Substitutions in a minibinder against a DUF6598 domain protein

The target was a DUF6598 domain-containing protein from Paniceae, possibly a single domain of it.

Target sequence: RIPSMSFTDDHTTHYSAYPMDTVQIFSVKLAATRGSLQLPLDVFGTVEVRDHIDHNRNIIFQRTRNDCQTLTEEDPYLLLAGPTRAVMFMVSSPAAVEIDLKVRGAPESEDEDLSFLVAPVTCFSTMYSCLLNCACTSKLSTLEFTLGHIISSVEATIFVRVIHGSWPDGLHGVFAAFTTGIYDDAVFLEKRVAGIGHERIVLLDSRGERLPITGDGNIKLSRRVVSVETSGKLVVRVKALEGDKQVEKETSFDPLEASSSISDLEFSFCKMEVTVFWLLISYYPEL

Starting binder sequence: MDVIEFLQGIYQEMMNYEGFEENYEEYVDQILQVLEENPDLSEEDRELLIEFLIMIISFYEWYFR

Folding the sequences together gives this model.
Amino acid sequence: RIPSMSFTDDHTTHYSAYPMDTVQIFSVKLAATRGSLQLPLDVFGTVEVRDHIDHNRNIIFQRTRNDCQTLTEEDPYLLLAGPTRAVMFMVSSPAAVEIDLKVRGAPESEDEDLSFLVAPVTCFSTMYSCLLNCACTSKLSTLEFTLGHIISSVEATIFVRVIHGSWPDGLHGVFAAFTTGIYDDAVFLEKRVAGIGHERIVLLDSRGERLPITGDGNIKLSRRVVSVETSGKLVVRVKALEGDKQVEKETSFDPLEASSSISDLEFSFCKMEVTVFWLLISYYPEL
Amino acid sequence: MDVIEFLQGIYQEMMNYEGFEENYEEYVDQILQVLEENPDLSEEDRELLIEFLIMIISFYEWYFR
């Protein structure tokens, strides 16, 4: 072990030691359509967030024309595929949300633009984590983003694996995360804003399809990256839905700055292992 | 004047109109006008206005330049 005086000159610890503010994307809803567009619609294209500094795109939703998501009045929410890494919140350097969504026609020449725009992702400075609903309106549609500014956060990457038994074919599964903070139910500034802990982060919703499980029992979540306030908790909840019956199981984790955590969820038909990998979110300027 | 409500309104307008690029100067002008017309703002409110102004200018220059 090399003796290191952290308050003298150990430069390797300074930039990776601090949690940072992030933007959590909870949901993207097709809230309105105009003109000839009426639900149901077969939607394809992309929603991405682009970093200011490294220009890498962070995929939030991506469907090809041959793999559309059908949106309905009963369920107008995009099944999100990301973020694939935490989205840093930087007041002076906001991220860009890039939306390029289309409705599939028959034939391809009849495809219509659903939403095509670029917007900054930011929130007002605050001492508390908060929710923000943003309506992104284009000519033919309005998308409603439910976002969260998450203070002092770490990145959680969630994996779920069936370790005993099996998930029954045809059983509807909803996998979700919830996070908490110090002031989850705080009301500020004459606005009543529900705390972050009440907002669901859908990791996977099978929606009538088979649950995507590999041969080794890994569940292919649609997305797996969640921002967690260092003073808060991460809760992973799994619902099994059959007709009018539902059973839900959950487990919780205290966030770490590195390493992993493991916990179990147990249903009558299977046992699942939930693994969370923790990472400090950092921004390194190139030297 | 409620600076947070004003800024939330601007932010929603930025998201509710086609193309941030086309309306950028109007949003800047609205914020500058509030700063000029309200010299008695608290230091906190003035800082919020300036912070938001810097954010939209920085975003415009970074993304569209």
């Amino acid at each position: 072990r090399i003796p290191s005086m952290s308050f003298t000159d150990d430069h390797t610890t300074h930039y990776s030691a601090y949690p940072m503010d992030t933007v959590q994307i909870f949901s993207v809803k097709l809230a309105a359509t105009r003109g000839s567009l009426q639900l149901p619609l077969d939607v394809f294209g992309t929603v991405e967030v682009r970093d200011h500094i490294d220009h890498n795109r962070n995929i939030i939703f991506q469907r090809t024309r041959n793999d559309c998501q059908t949106l309905t009045e009963e369920d107008p929410y995009l099944l999100l595929a990301g973020p694939t890494r935490a989205v840093m919140f930087m007041v002076s350097s906001p991220a860009a949300v890039e939306i390029d969504l289309k409705v599939r026609g028959a034939p391809e020449s009849e495809d219509e633009d659903l939403s095509f725009l670029v917007a900054p992702v930011t929130c007002f400075s605050t001492m508390y984590s908060c929710l923000l609903n943003c309506a992104c309106t284009s000519k033919l549609s309005t998308l409603e983003f439910t976002l969260g500014h998450i203070i002092s956060s770490v990145e959680a990457t969630i994996f779920v694996r069936v370790i005993h038994g099996s998930w029954p074919d045809g059983l509807h599964g909803v996998f979700a995360a919830f996070t908490t903070g110090i002031y989850d139910d705080a009301v500020f500034l004459e606005k009543r804003v529900a705390g972050i802990g009440h907002e669901r982060i859908v990791l996977l919703d099978s929606r009538g399809e088979r649950l995507p499980i590999t041969g080794d029992g890994n569940i292919k979540l649609s997305r797996r990256v969640v921002s967690v306030e260092t003073s808060g908790k991460l809760v992973v909840r799994v619902k099994a839905l059959e007709g009018d019956k539902q059973v839900e199981k959950e487990t919780s984790f205290d966030p770490l700055e590195a390493s992993s955590s493991i916990s179990d969820l147990e249903f009558s038909f299977c046992k699942m292992e939930v693994t969370v990998f923790w990472l400090l979110i950092s921004y390194y300027p190139e030297l | 004047m409620d600076v947070i409500e004003f800024l939330q309104g601007i932010y929603q307008e930025m998201m509710n109109y086609e193309g941030f690029e086309e309306n950028y100067e109007e949003y800047v002008d609205q914020i500058l006008q509030v700063l000029e017309e309200n010299p008695d703002l608290s230091e906190e409110d003035r800082e919020l206005l300036i912070e938001f102004l810097i954010m939209i200018i920085s975003f415009y220059e970074w993304y569209f330049r």

All structures and binding outcomes here are computational predictions, and none was measured experimentally.

The first mutant combined Q12→L and M14→L in the binder's first helix with F59→V in its third, and was predicted to be strongly deleterious. In the starting design, Q12 had hydrogen-bonded to the backbone of target N133, M14 had rested against target P120, and F59 had covered target P94, A96, A119 and P120. Leucine cannot form that hydrogen bond, and valine has much less surface to lay over prolines and alanines. The mutant could not be placed reliably on the target, so these remained possible causes. The starting design stayed the baseline.

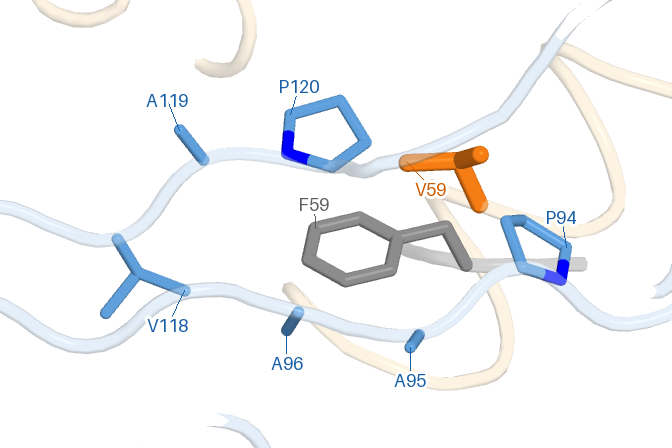
Binder F59→V beside target P94, A96, A119 and P120, with the old side chain gray, the new one orange and target residues blue. These views use one predicted model apiece and draw its polar contacts as dashes; some don't hold up in repeat predictions, and the text doesn't count them.

I4→M with M15→Q, both in the first helix, was predicted to be neutral. M4 lay against target F124, which isoleucine had only grazed. Q15 gave up methionine's packing on target A119 and C136, but met C134 and hydrogen-bonded to the P120 backbone, while the main-chain bond to T137 survived. Polar contact may have compensated for lost hydrophobic contact. Neither substitution was kept.

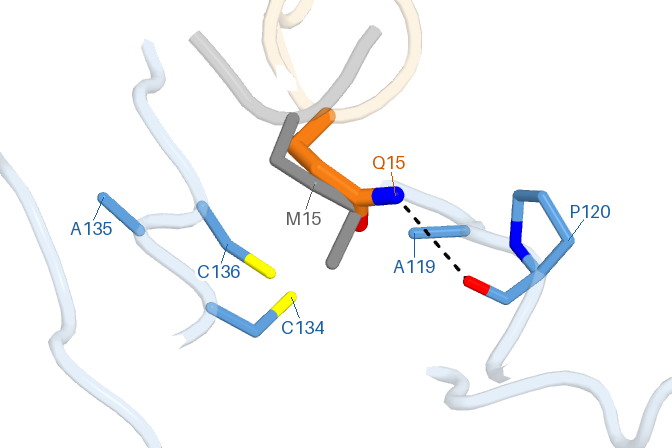
Binder M15→Q among target A119, P120, C134 and C136.

Pairing I4→F with W62→N gave a predicted loss. I4 had been marginal to the interface, whereas W62, late in the third helix, had spread across target R50, D51, H52, H55 and A96. Asparagine could hardly replace that broad ring, making it the likelier cause, although no dependable complex emerged to check this. The baseline was unchanged.

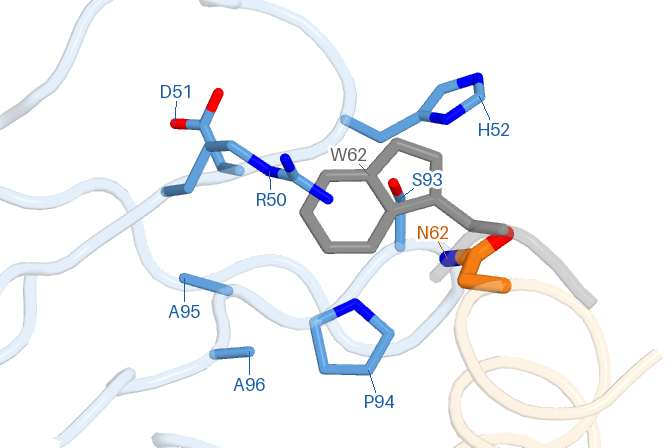
Binder W62→N near target R50, D51, H52 and A96.

E26→D in the second helix and D45→E in the third were together predicted to be beneficial. Both preserved charge. Position 26 stayed off the interface, and the longer E45 merely brushed target L189. Elsewhere, binder D2 gained a salt bridge to target K191, binder I4 reached target F188, and binder M55 reached target P120. A small shift in seating may have helped, but the substituted residues' own contacts did not explain the gain. This mutant became the baseline.

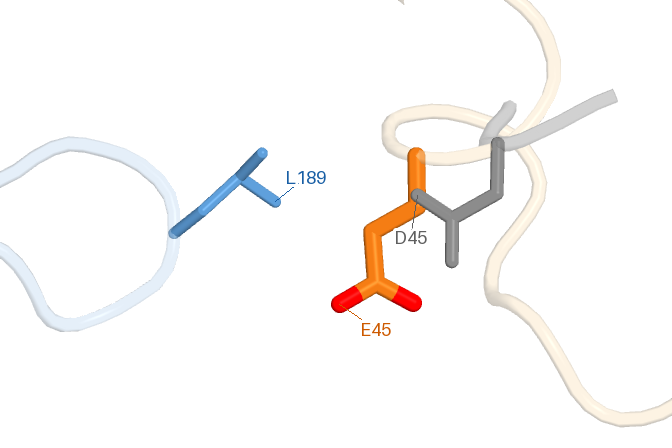
Binder D45→E next to target L189.

With L48→N and F59→V, both in the third helix, the binder was predicted to bind far more weakly. L48 had sat against target F124 and F188, aromatic rings poorly suited to a small polar amide, and valine again shrank the side chain covering target P94 and P120. Either could have accounted for the loss, and the mutant's placement was uncertain. Both were discarded.

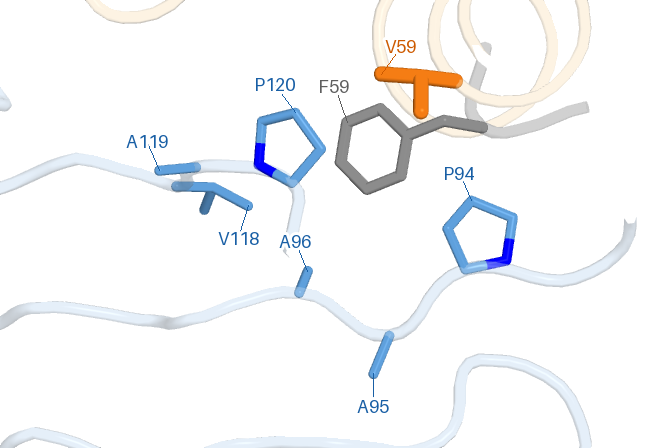
Binder F59→V facing target P94, A96, A119 and P120.

Q12→V plus M14→F was predicted to be damaging. Q12 had been hydrogen-bonding to the backbone of target A135 in this baseline, and valine made no lasting contact. F14 lay on target P120 just as methionine had. The missing bond was the visible difference, though valine's poor fit to helices or the bulk of F14 might also have mattered. The pair was not retained.

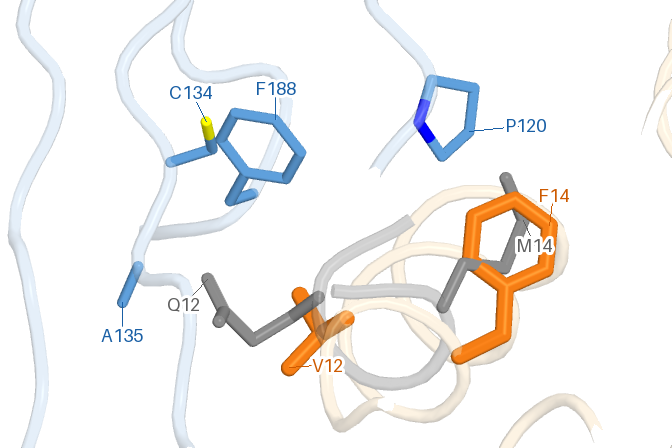
Binder Q12→V and M14→F around target P120, C134 and A135.

The mutant carrying Q8→M, F59→I and W62→Q showed a large predicted loss. Q8 had touched target F124, while F59 and W62, a helical turn apart, had covered the surface from target P120 across A96 to H52. Removing both rings probably left that surface poorly filled, but without a trustworthy complex the three effects could not be separated. The baseline held.

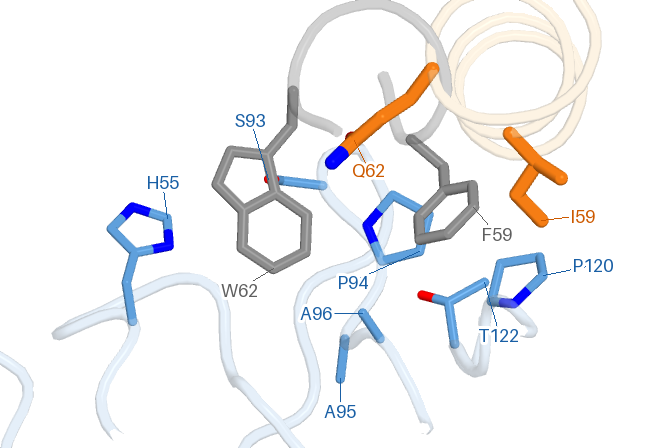
Binder F59→I and W62→Q near target H55, P94, A96 and P120.

M55→V with W62→D was predicted to be severely damaging. M55, midway along the third helix, had contacted target P94, P120 and T122, and valine offered less reach. Aspartate removed the tryptophan ring and could have brought negative charge close to target D51. No convincing binding arrangement was found, and neither substitution went forward.

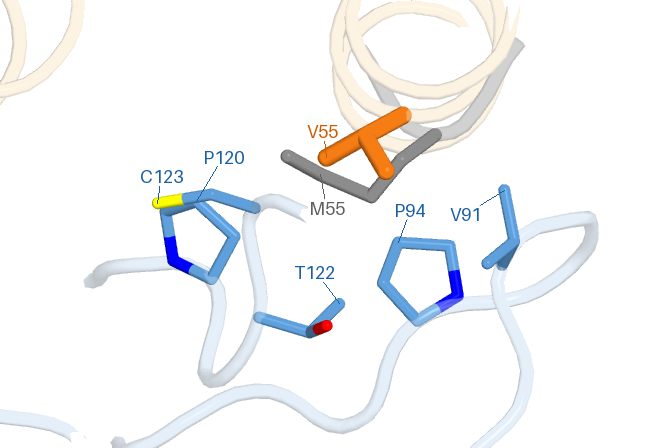
Binder M55→V among target V91, P94, P120 and T122.

Combining M15→Q with M55→S was predicted to be advantageous. Q15 lost contact with target A119 but kept C134, C136 and the main-chain bond to T137, and added a hydrogen bond to the P120 backbone. S55 let go of target P120 and T122, stayed against P94, and both touched V91 and hydrogen-bonded to its backbone. Binder E44 and I54 also reached target L189 and S92, respectively. A small hydroxyl may have let the helix settle closer while satisfying exposed backbone. The earlier neutral mutant containing Q15 pointed toward serine as the contributor, but its background and partner differed. Both substitutions entered the baseline.

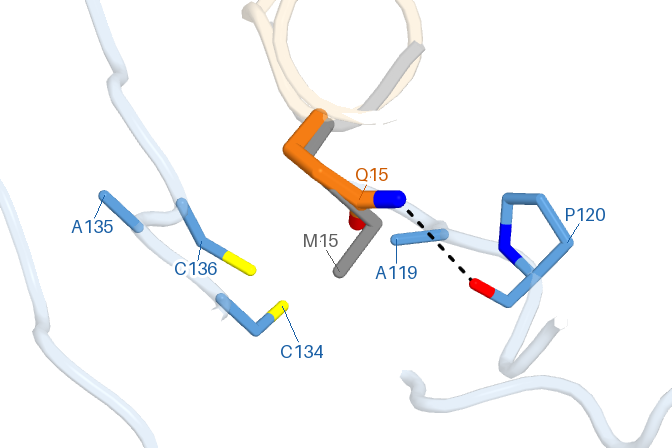
Binder M15→Q beside target A119, P120, C134 and C136.

D2→S, near the binder's N-terminus, and Y63→F, near the end of its third helix, were jointly predicted to be highly deleterious. Serine removed the charge that had paired with target K191. Phenylalanine retained the ring that had lain on target A96, E98 and V118, but lacked the hydroxyl for hydrogen bonding to E98. One or both polar links presumably mattered, although the mutant's position was unresolved. It was set aside.

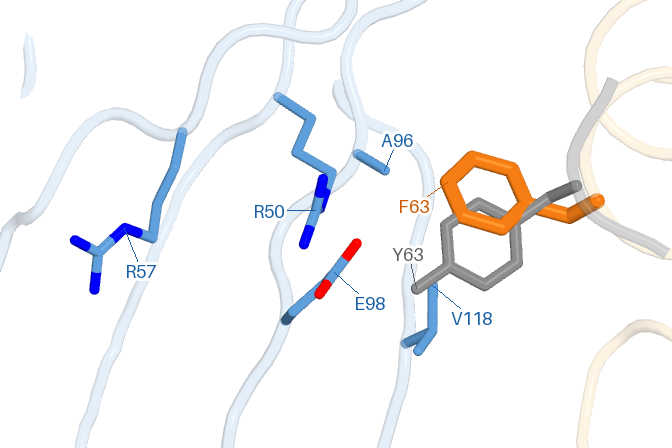
Binder Y63→F near target A96, E98 and V118.

F59→L together with Y63→H was predicted to bind much more weakly. Leucine kept hydrophobicity but lacked the flat face that had covered target P94 and P120. Histidine can form hydrogen bonds, but may have been too short to reach target E98 as tyrosine had. With no reliable complex, both explanations were tentative, and the baseline remained.

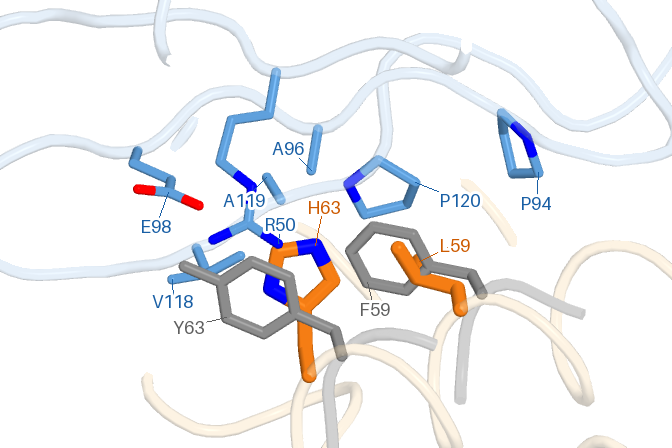
Binder F59→L and Y63→H facing target P94, A96, E98, V118 and P120.

L7→I, Y17→P and L48→I together produced a predicted gain. I7, in the first helix, stayed on target F124, and I48 touched F188 as well as F124. In the loop after the first helix, P17 lost tyrosine's main-chain bond to target T137 but kept S138 and added L117, perhaps also stiffening the turn. Binder E51 gained packing on target F124 and S125 and a hydrogen bond to the S125 backbone. Meanwhile binder Q8 and F52 left target F124, and binder I4 left target K191. The benefit could not be assigned to one substitution, and all three were carried forward.

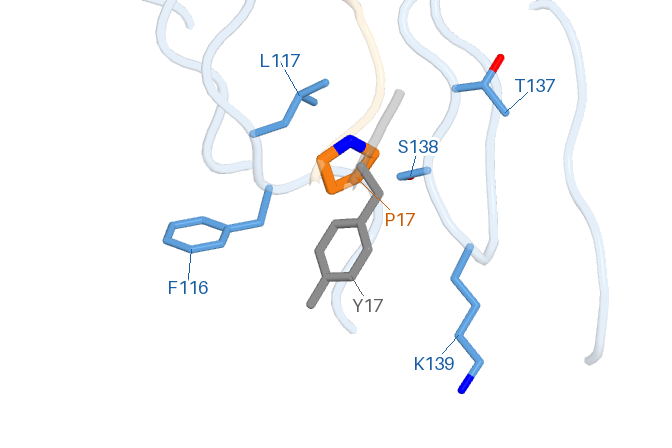
Binder Y17→P next to target L117, T137 and S138.

E37→D with S55→M brought a large predicted loss. Position 37, in the second helix, had no persistent target contact with either residue. S55 had been hydrogen-bonding to the backbones of target V91 and C123, and methionine traded those bonds for packing on P94 and P120. Binder Q15 switched its hydrogen bond from target P120 to A135, and binder F20 lost P120, although binder Y11 gained it. The larger residue at 55 had plausibly unseated neighboring contacts. The baseline kept its glutamate and serine.

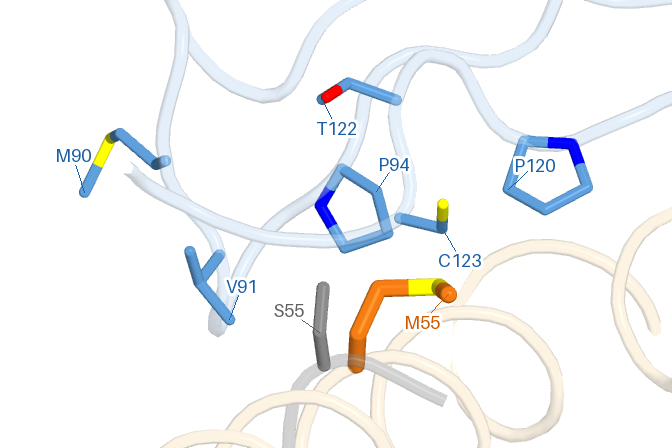
Binder S55→M among target V91, P94, P120 and C123.

Y11→Q alongside S55→M was predicted to be strongly damaging. In the first helix, Q11 exchanged tyrosine's contact with target C134 for hydrogen bonds to the T122 side chain and backbone. M55 touched target V91, P94 and T122 but lacked serine's hydrogen bonds, and binder Q15 and F20 again lost their links to target P120. The new bonds at 11 apparently could not compensate, and the mutant was dropped.

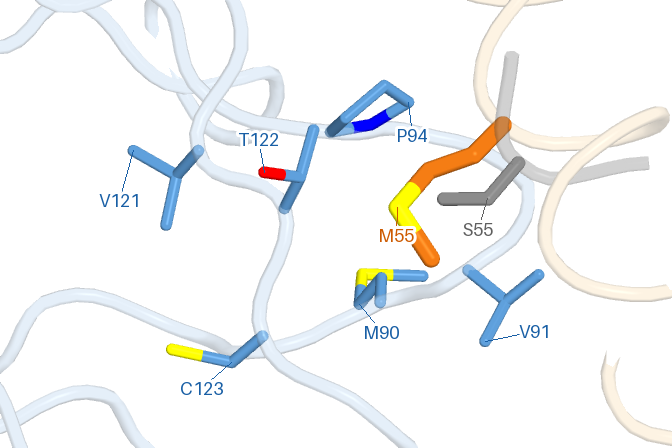
Binder S55→M beside target V91, P94, T122 and C123.

For Y11→K with S55→M, the predicted loss was large. The binder adopted a different orientation, in which K11 formed a salt bridge with target D21 and M55 lay against the same residue, replacing their former contacts. Methionine at 55 was common to these three weaker mutants, which implicated it without isolating it. The baseline was retained.

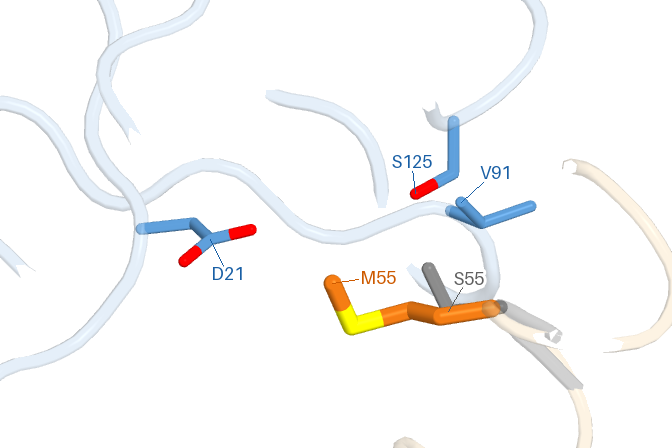
Binder S55→M with target D21, V91 and S125, the old binder superimposed on the new pose.

Y11→T with F64→Y was predicted to bind more tightly. T11 gave up target C134 and made no consistent contact, while Y64, at the end of the third helix, only skimmed target V118, where phenylalanine had made no steady contact. Binder F52 gained target T122, and binder S55 shifted its packing from target V91 to C123. Binder I4 and Q15 lost target F124 and C136, respectively. Less bulk at 11 may have eased the fit, but the contacts gave no clear explanation. Both substitutions were kept.

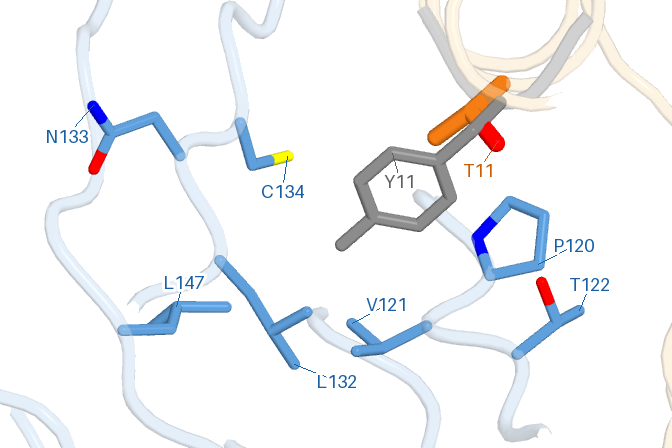
Binder Y11→T near target P120, T122 and C134.

That mutant was the best design overall, with a confidently modelled interface and a large predicted gain over the start. It carried L7→I, Y11→T, M15→Q, Y17→P, E26→D, D45→E, L48→I, M55→S and F64→Y.

Final binder sequence: MDVIEFIQGITQEMQNPEGFEENYEDYVDQILQVLEENPDLSEEEREILIEFLISIISFYEWYYR

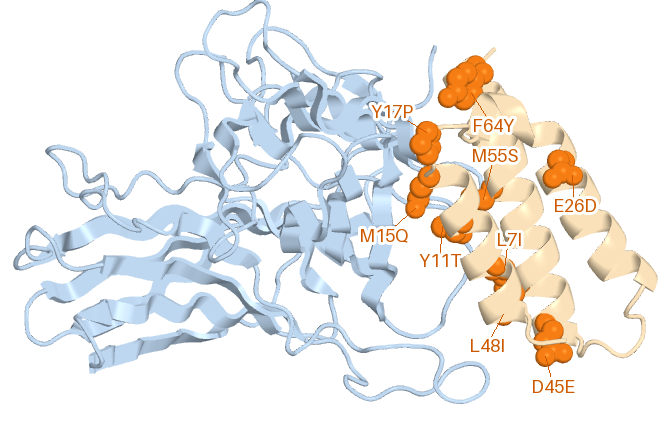
The final complex, with the target pale blue, the binder pale orange and side chains that differ from the start as orange spheres.

The predictions favored three aromatic residues on the binder's third helix: F59 over target P94, A96 and P120, W62 against target R50, D51 and H52, and Y63 on target V118 with its hydroxyl bonded to E98. They also favored hydrophobic side chains at binder positions 4, 7 and 48 for the target's F124, F188 and L189 patch, with binder M14 and F20 on target P120. Exposed target backbone suited polar binder side chains, with Q12 bonding to A135, Q15 to P120, E51 to S125, and the small S55 to V91 and C123. Proline at binder position 17 and threonine at 11 were both accommodated.

The predictions argued against replacing any of the three aromatics, making position 48 polar, putting aliphatic residues at 12, or restoring methionine at 55 once the interface had settled around serine. Every mutant changed several residues, so these preferences were inferences, best supported at binder positions 55, 59 and 62, where the pattern recurred.